The target was a DUF5640 domain-containing protein from Arcticibacterium luteifluviistationis, possibly a single domain of it, and the binder was a nanobody.

Target sequence: MGTRSHYFEMDKKTRIYTLLSTSLFILFYFGIKHFQEINFESEIIGVWESKALNQEKFSFNFKDNKVVEIYNGDLLLEMNYSIGDVLIELIENDLVIKTYQYEIDGSVLTLEEKGDKLNFYKKEN

Starting nanobody: QVQLVESGGGLVQAGGSLRLSCAASESISSFDALGWFRQAPGPEREFVATILWIGGRTYYRNSVKGRFTISRDNAKNTVYLQMNNMKPEDTAVYYCAASDNWLFFLLGLENYWGQGTQVTVSS

Computed backbone of the complex, before any changes:
Amino acid sequence: MGTRSHYFEMDKKTRIYTLLSTSLFILFYFGIKHFQEINFESEIIGVWESKALNQEKFSFNFKDNKVVEIYNGDLLLEMNYSIGDVLIELIENDLVIKTYQYEIDGSVLTLEEKGDKLNFYKKEN
Amino acid sequence: QVQLVESGGGLVQAGGSLRLSCAASESISSFDALGWFRQAPGPEREFVATILWIGGRTYYRNSVKGRFTISRDNAKNTVYLQMNNMKPEDTAVYYCAASDNWLFFLLGLENYWGQGTQVTVSS
Repeated sequence: MGTRSHYFEMDKKTRIYTLLSTSLFILFYFGIKHFQEINFESEIIGVWESKALNQEKFSFNFKDNKVVEIYNGDLLLEMNYSIGDVLIELIENDLVIKTYQYEIDGSVLTLEEKGDKLNFYKKEN
Repeated sequence: QVQLVESGGGLVQAGGSLRLSCAASESISSFDALGWFRQAPGPEREFVATILWIGGRTYYRNSVKGRFTISRDNAKNTVYLQMNNMKPEDTAVYYCAASDNWLFFLLGLENYWGQGTQVTVSS
């Protein structure tokens, strides 16, 4: 009965190749994550509108590091934000005050909080 | 079942003051946002003021900034709107509103609403 037929010792070359390939995979993974972060920041930039009561407009204007909420032409608030691959966080004085799940599909931004979804539509310049 | 009951409406002269109250049937700490909307004659109901639970931050429609102050008393489950230097254009039915969700609150979607209290500002 061959008890070691399922295992084999790795020689020095194989160990080196395994380490190198694992390291390259890790570097490639971090490169992908960094590129994804840059793309998320790019895609969110701009003005996104939804309807409010009585055909009034509510919008987010996402800028490089700040977001502005506008209700029927009135500035309600301006905050810092951070964006990842699934979340947007609104930040004031180092405190996260709101967190949204988000998805961008072309000209449609969907925000979700506590299971409720709302669509915003990119405003043309 | 959440109930919101407004009180404190009435008639006031231009330049005068009025304080609205909104009593909630539940702890007001269970909402993300509480605040006030108003509807003048015609179809338009508009945002007036909100207080966020997180951080206690307050936000106002520009036309009322510096004149109106929203506050809360958690022990009394009550939200207040202090209205100073009132103008005829402030004449409206004022509605208390609450929501689990800030975006829906601002858009007026799926809010808990009071029945409203009439505020009339005579010139």

The site lay mostly on strands, where the target's F58, F60, Y71, L76, Y100 and L118 formed a hydrophobic surface, with charged residues such as K98, E113 and D116 nearby. The nanobody met it with CDR3, CDR2, a little of CDR1 and part of its framework. Numbering is sequential along each chain and follows no antibody scheme. All structures and binding outcomes here were computed, not measured.

## Mutant 1: Y59K

The binder's Y59, in CDR2, rested against the target's L77. Lysine there left predicted binding about the same, and the starting design remained the running best. K59 touched target L76 and L77 and hydrogen-bonded to the L76 backbone, so its long chain may have been an adequate substitute for the ring.

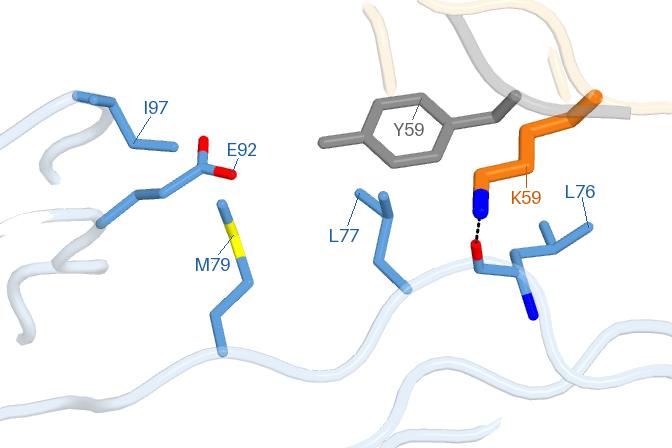
Y59K near target L76 and L77, with the old side chain gray, the new one orange and target residues blue. Each close-up shows one of several predicted models, with close polar atoms joined by dashes; the text follows the consensus of the predictions, so the two can differ.

## Mutant 2: I54F

Also in CDR2, the binder's I54 touched target I97. Computed binding went up with phenylalanine, and this mutant became the running best. F54 kept I97 and reached target M79, while the binder's W102 gained target L76. The larger ring probably covered this hydrophobic patch more fully.

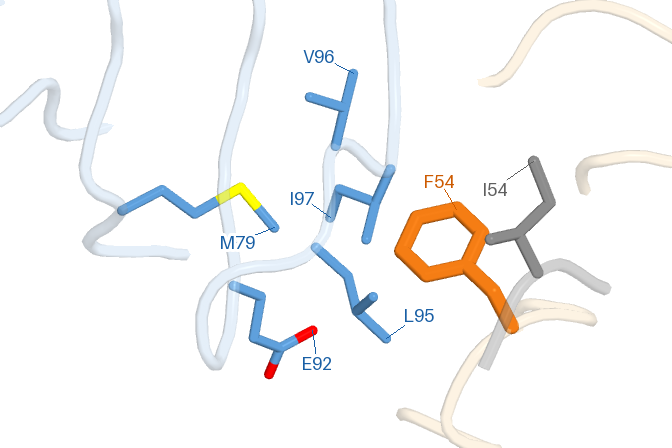
I54F with target M79, E92 and I97.

## Mutant 3: F104W

In CDR3, the binder's F104 lay against target D116 and L118. Tryptophan was predicted to impair binding and was not kept. W104 added target K117, but the binder's W102 lost target L76. The bulkier ring may have nudged the loop while gaining little on this partly charged edge.

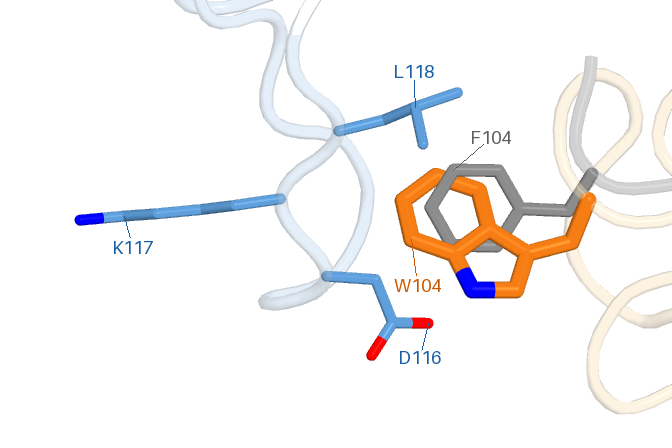
F104W with target D116, K117 and L118.

## Mutant 4: L103I/L107I/G108E

Within CDR3, L103 sat among target F58, F60, Y100 and L118, L107 met A52 and L118, and G108 grazed L53. Together the changes lowered computed binding, and they were dropped. Both isoleucines kept the leucines' partners and E108 pressed against target L53, but the binder's framework F37 lost L53. Glutamate may have crowded that contact, though no change was isolated.

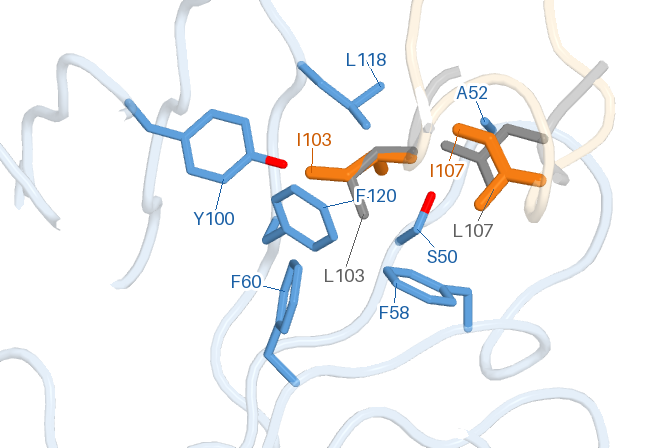
L103I and L107I with target A52, F58, F60, Y100 and L118.

## Mutant 5: L107R

The binder's L107, touching target A52 and L118, became arginine. Computed binding hardly moved, and the running best stood. R107 kept both partners and added target K51 and F58. Its flexible chain probably supplied a leucine-like surface while letting the charge point away.

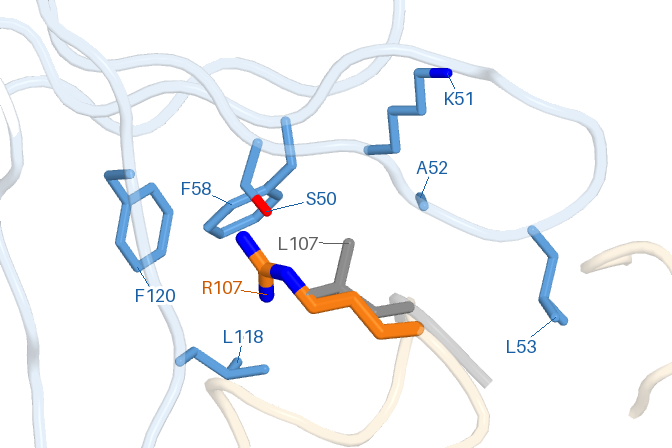
L107R with target K51, A52, F58 and L118.

## Mutant 6: L106A

The binder's L106, in CDR3, leaned on target F58. Shortening it to alanine was predicted to impair binding, so leucine stayed. A106 still touched F58, but a lone methyl group probably buried much less of the target's hydrophobic surface.

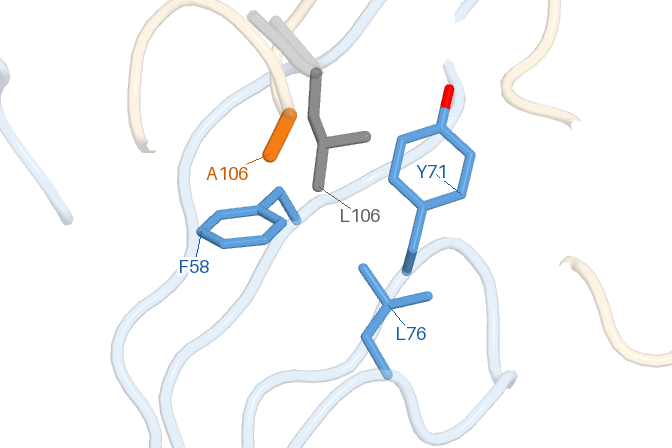
L106A with target F58, Y71 and L76.

## Mutant 7: Y59M/F104W/G108Q

The binder's Y59 touched target L76 and L77 and hydrogen-bonded to the L76 backbone, F104 met D116 and L118, and G108 brushed L53. Computed binding went down, and the set was discarded. M59 lost the hydrogen bond, W104 kept the same partners, Q108 made only faint contacts, and the binder's F37 lost target L53. F104W, unfavorable alone, probably contributed.

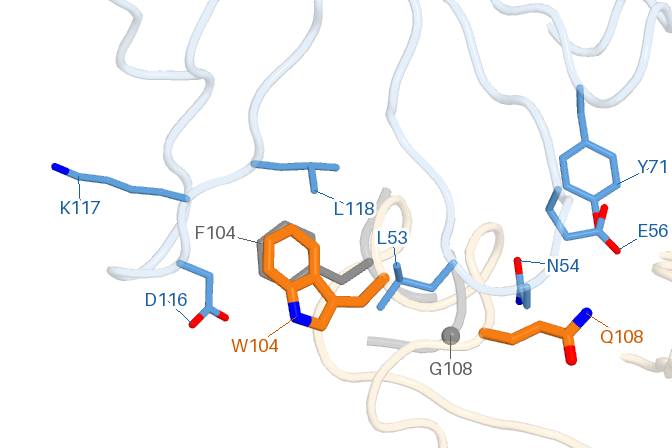
F104W and G108Q with target L53, N54, D116 and L118.

## Mutant 8: L107A

Here the binder's L107, against target A52 and L118, was cut back to alanine. Predicted binding held about steady, and the running best was retained. A107 gave up both partners and touched target F58 instead, suggesting that the leucine contributed little in this design.

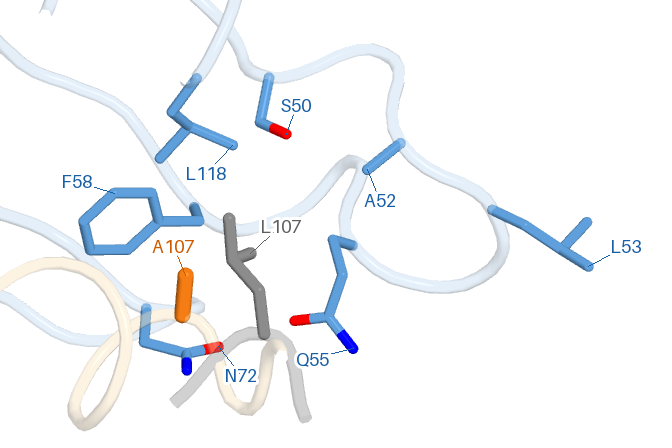
L107A with target A52, F58 and L118.

## Mutant 9: L107Y

Tyrosine next replaced the binder's L107 beside target A52 and L118. The change was predicted to impair binding and was set aside. Y107 added target K51, F58 and a hydrogen bond to S50, so the contacts do not explain the loss. A rigid ring may have fitted less easily than small alanine or flexible arginine.

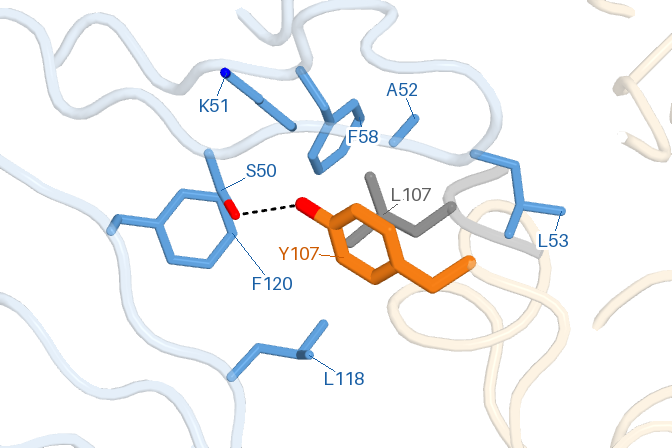
L107Y with target S50, K51, A52, F58 and L118.

## Mutant 10: N101P/F104I/L107H

In CDR3, N101 hydrogen-bonded to target E113, F104 touched D116 and L118, and L107 touched A52 and L118. Computed binding fell, and none of the changes was kept. The nanobody shifted on the target: the backbones of P101 and I104 bonded to target K98 and Y100 respectively, and H107 met F58. Proline might have reshaped the loop, but any of the changes could have been responsible.

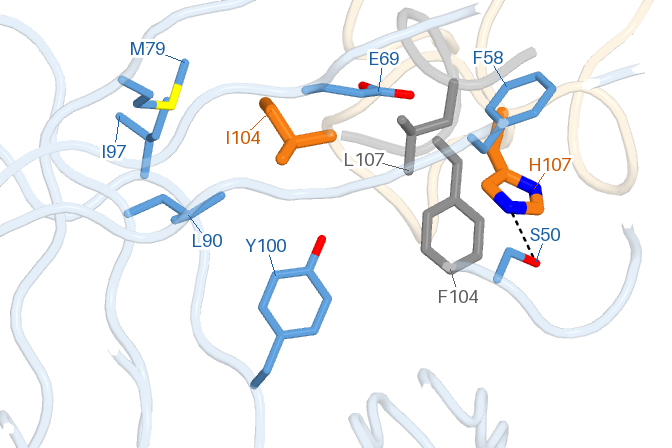
L107H and F104I near target F58, E69 and Y100, with the old binder laid onto the new pose.

## Mutant 11: L106I

The binder's L106, in contact with target F58, was swapped for its isomer. Computed binding went up sharply, making this the running best, with I54F and L106I. I106 touched target F58, Y71 and L76, and the binder's L103 now reached target F120. Branching closer to the backbone probably suited this surface and helped seat the loop.

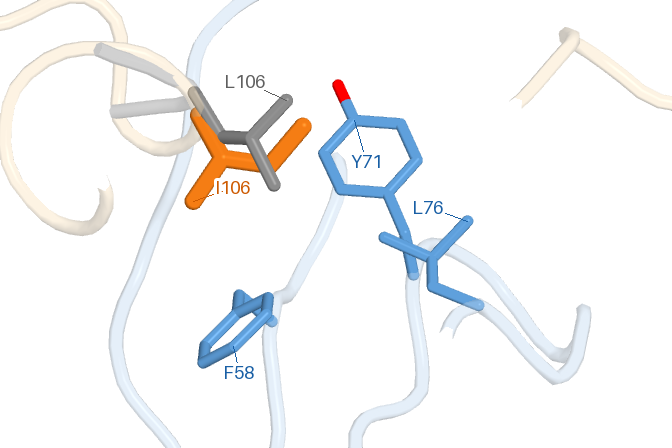
L106I with target F58, Y71 and L76.

## Mutant 12: F104M/L107A/G108D

The binder's F104 met target D116 and L118, L107 now spanned S50, A52, F58 and L118, and G108 grazed L53. The combination was predicted to impair binding severely and was dropped. M104 kept only D116, A107 and D108 made marginal contacts, and the binder's F37 lost target L53. L107A had been tolerated earlier, but the combined loss of hydrophobic cover may have been too great.

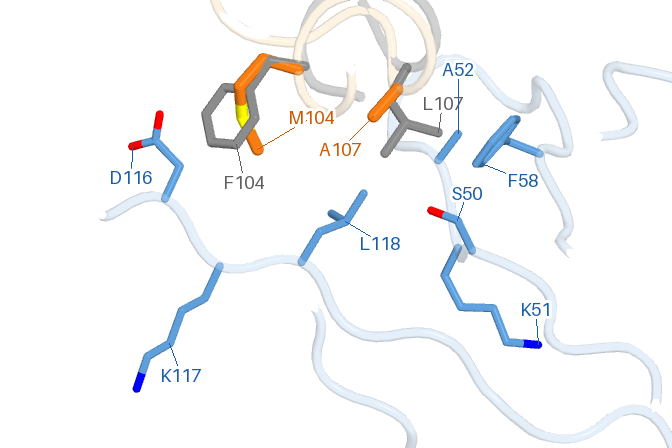
L107A and F104M with target A52, F58, D116 and L118.

## Mutant 13: D100R

The binder's D100, in CDR3, only just reached target K114. Reversing its charge made no appreciable difference to predicted binding, and the running best stayed. R100 was similarly remote from K114, which probably explains why the charge mattered so little.

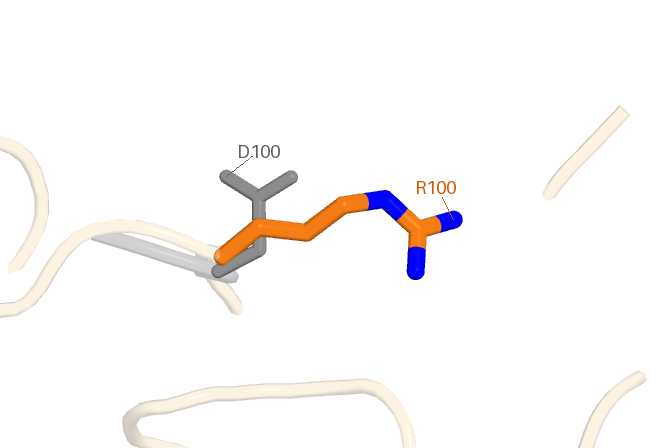
D100R, with no target residue close enough to be drawn.

## Mutant 14: I106M/L107I/G108Q

The binder's I106 touched target F58, Y71 and L76, L107 touched S50, A52, F58 and L118, and G108 skimmed L53. Computed binding went down steeply, and the changes were abandoned. M106 kept the same partners, I107 lost S50, and Q108 made little contact, while the binder's F37 again lost target L53. Losing isoleucine's shape or glycine's compactness could each have contributed.

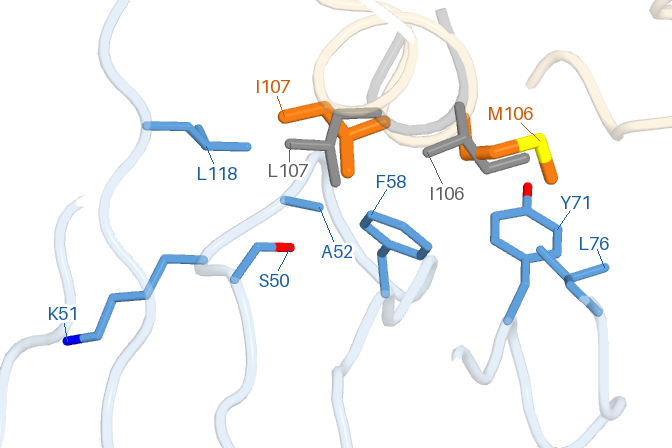
L107I and I106M with target A52, F58, Y71 and L76.

## Mutant 15: F54D/Y59H/N101I

The binder's F54 rested on target I97, Y59 on L76 and L77, and N101 lay at the fringe of E113 and D116. A large drop in computed binding followed, and the mutant was discarded. It could not be placed reliably on the target, so its contacts were unknown. Aspartate facing a hydrophobic patch was a plausible cause, though never tested alone.

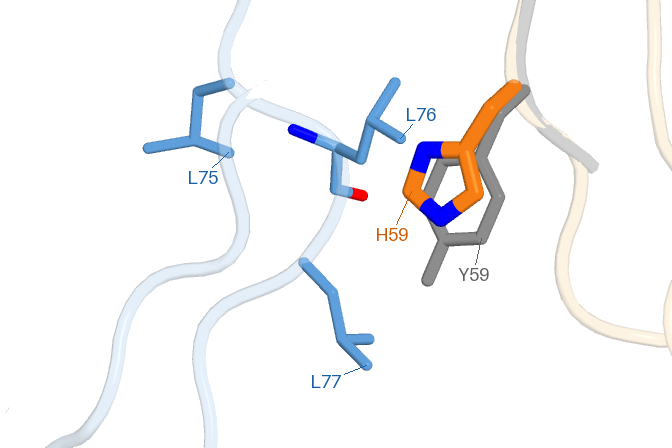
Y59H near target L75, L76 and L77, with the mutant laid onto the earlier design's pose.

## Mutant 16: L103N

The binder's L103 was surrounded by target F58, F60, Y100, L118 and F120. Asparagine was predicted to impair binding greatly, so leucine remained. N103 hydrogen-bonded to target Y100 and still touched F60, but lost the others. That bond probably could not repay the cost of burying a polar amide in a hydrophobic pocket.

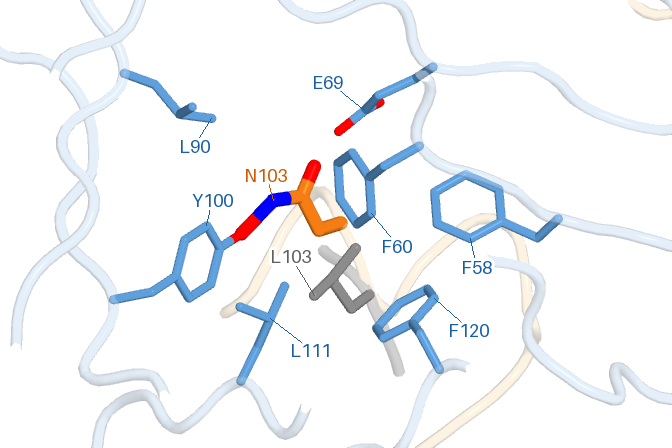
L103N with target F58, F60, Y100 and F120.

## Mutant 17: Y59P/D100R/F104Q

The binder's Y59 touched target L76 and L77, D100 grazed K114, and F104 lay on D116 and L118. This set was predicted to improve binding and became the running best. P59 kept L76, the R100 backbone bonded to target K114, and Q104 hydrogen-bonded to target D116. The binder's N101 also gained a bond to the target's E113 backbone. Glutamine plausibly suited this acidic edge, but the credit cannot be divided, and D100R alone had been neutral.

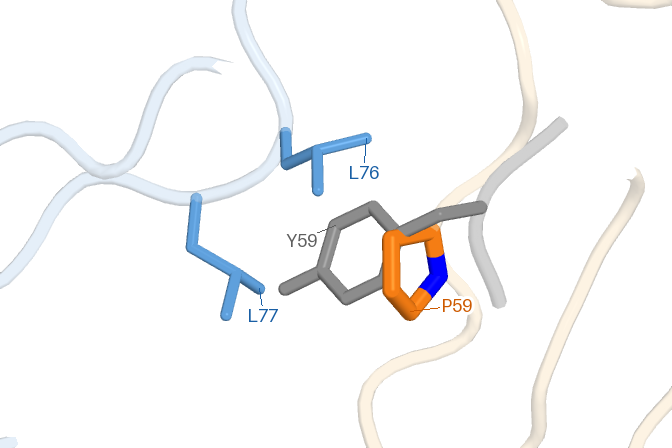
Y59P with target L76 and L77.

## Mutant 18: L103I/I106Y/G108D

The binder's L103 filled the pocket of target F58, F60, Y100, L111, L118 and F120, I106 met F58, Y71 and L76, and G108 brushed L53. Computed binding plunged, and the changes were not kept. I103 lost L111, Y106 added a hydrogen bond to target E69, and D108 found no stable partner. The binder's framework E44 lost its hydrogen bonds to target N54, suggesting that the changes together disturbed how the nanobody sat.

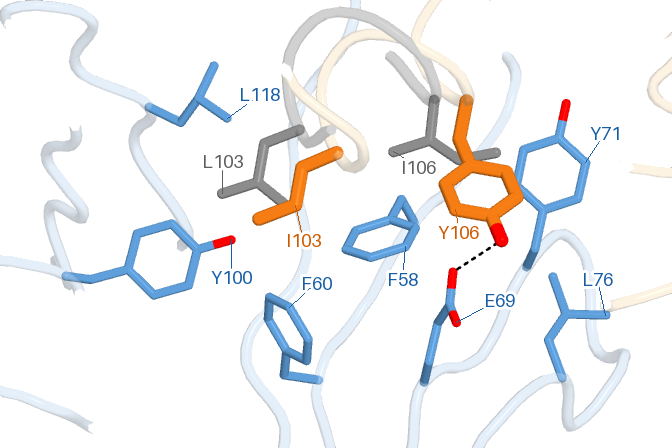
L103I and I106Y with target F58, F60, E69, Y71 and Y100.

## What the target wants

The overall best was mutant 17, carrying I54F/Y59P/D100R/F104Q/L106I. Its modelled interface was confident, and its predicted binding was far better than that of the starting design.

Final nanobody: QVQLVESGGGLVQAGGSLRLSCAASESISSFDALGWFRQAPGPEREFVATILWFGGRTPYRNSVKGRFTISRDNAKNTVYLQMNNMKPEDTAVYYCAASRNWLQFILGLENYWGQGTQVTVSS

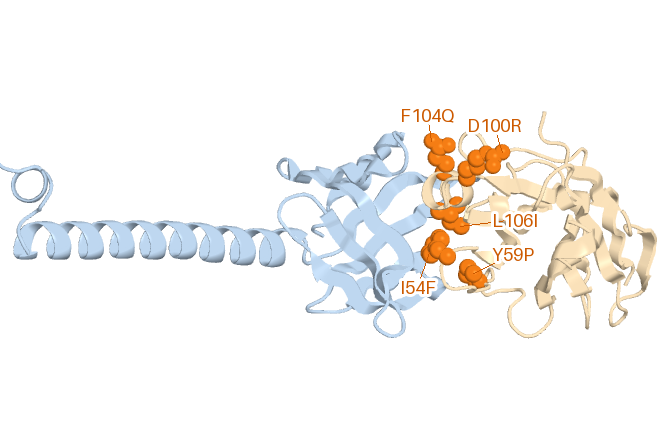
The final complex, with the target pale blue, the binder pale orange and side chains that differ from the start as orange spheres.

The predictions favored a hydrophobic CDR3 core: leucine at binder position 103, in the pocket around target F58, F60 and Y100, and isoleucine at 106, against target F58, Y71 and L76. In CDR2 they favored phenylalanine at 54, over target I97. The binder's W102, beside target L76 and L77, and framework F37 and F47, on target L53 and Y71, also supported the interface but were never varied.

At the edge, glutamine at binder position 104 facing target D116 was favored, though only in combination. Positions 59 and 100 tolerated different chemistries, as did 107 in the earlier designs.

The predictions argued against a polar residue at binder position 103, alanine at 106, tryptophan at 104 and tyrosine at 107. They also pointed toward keeping G108: every mutant that replaced it lowered computed binding, usually with the binder's F37 losing target L53, although other changes always came with it.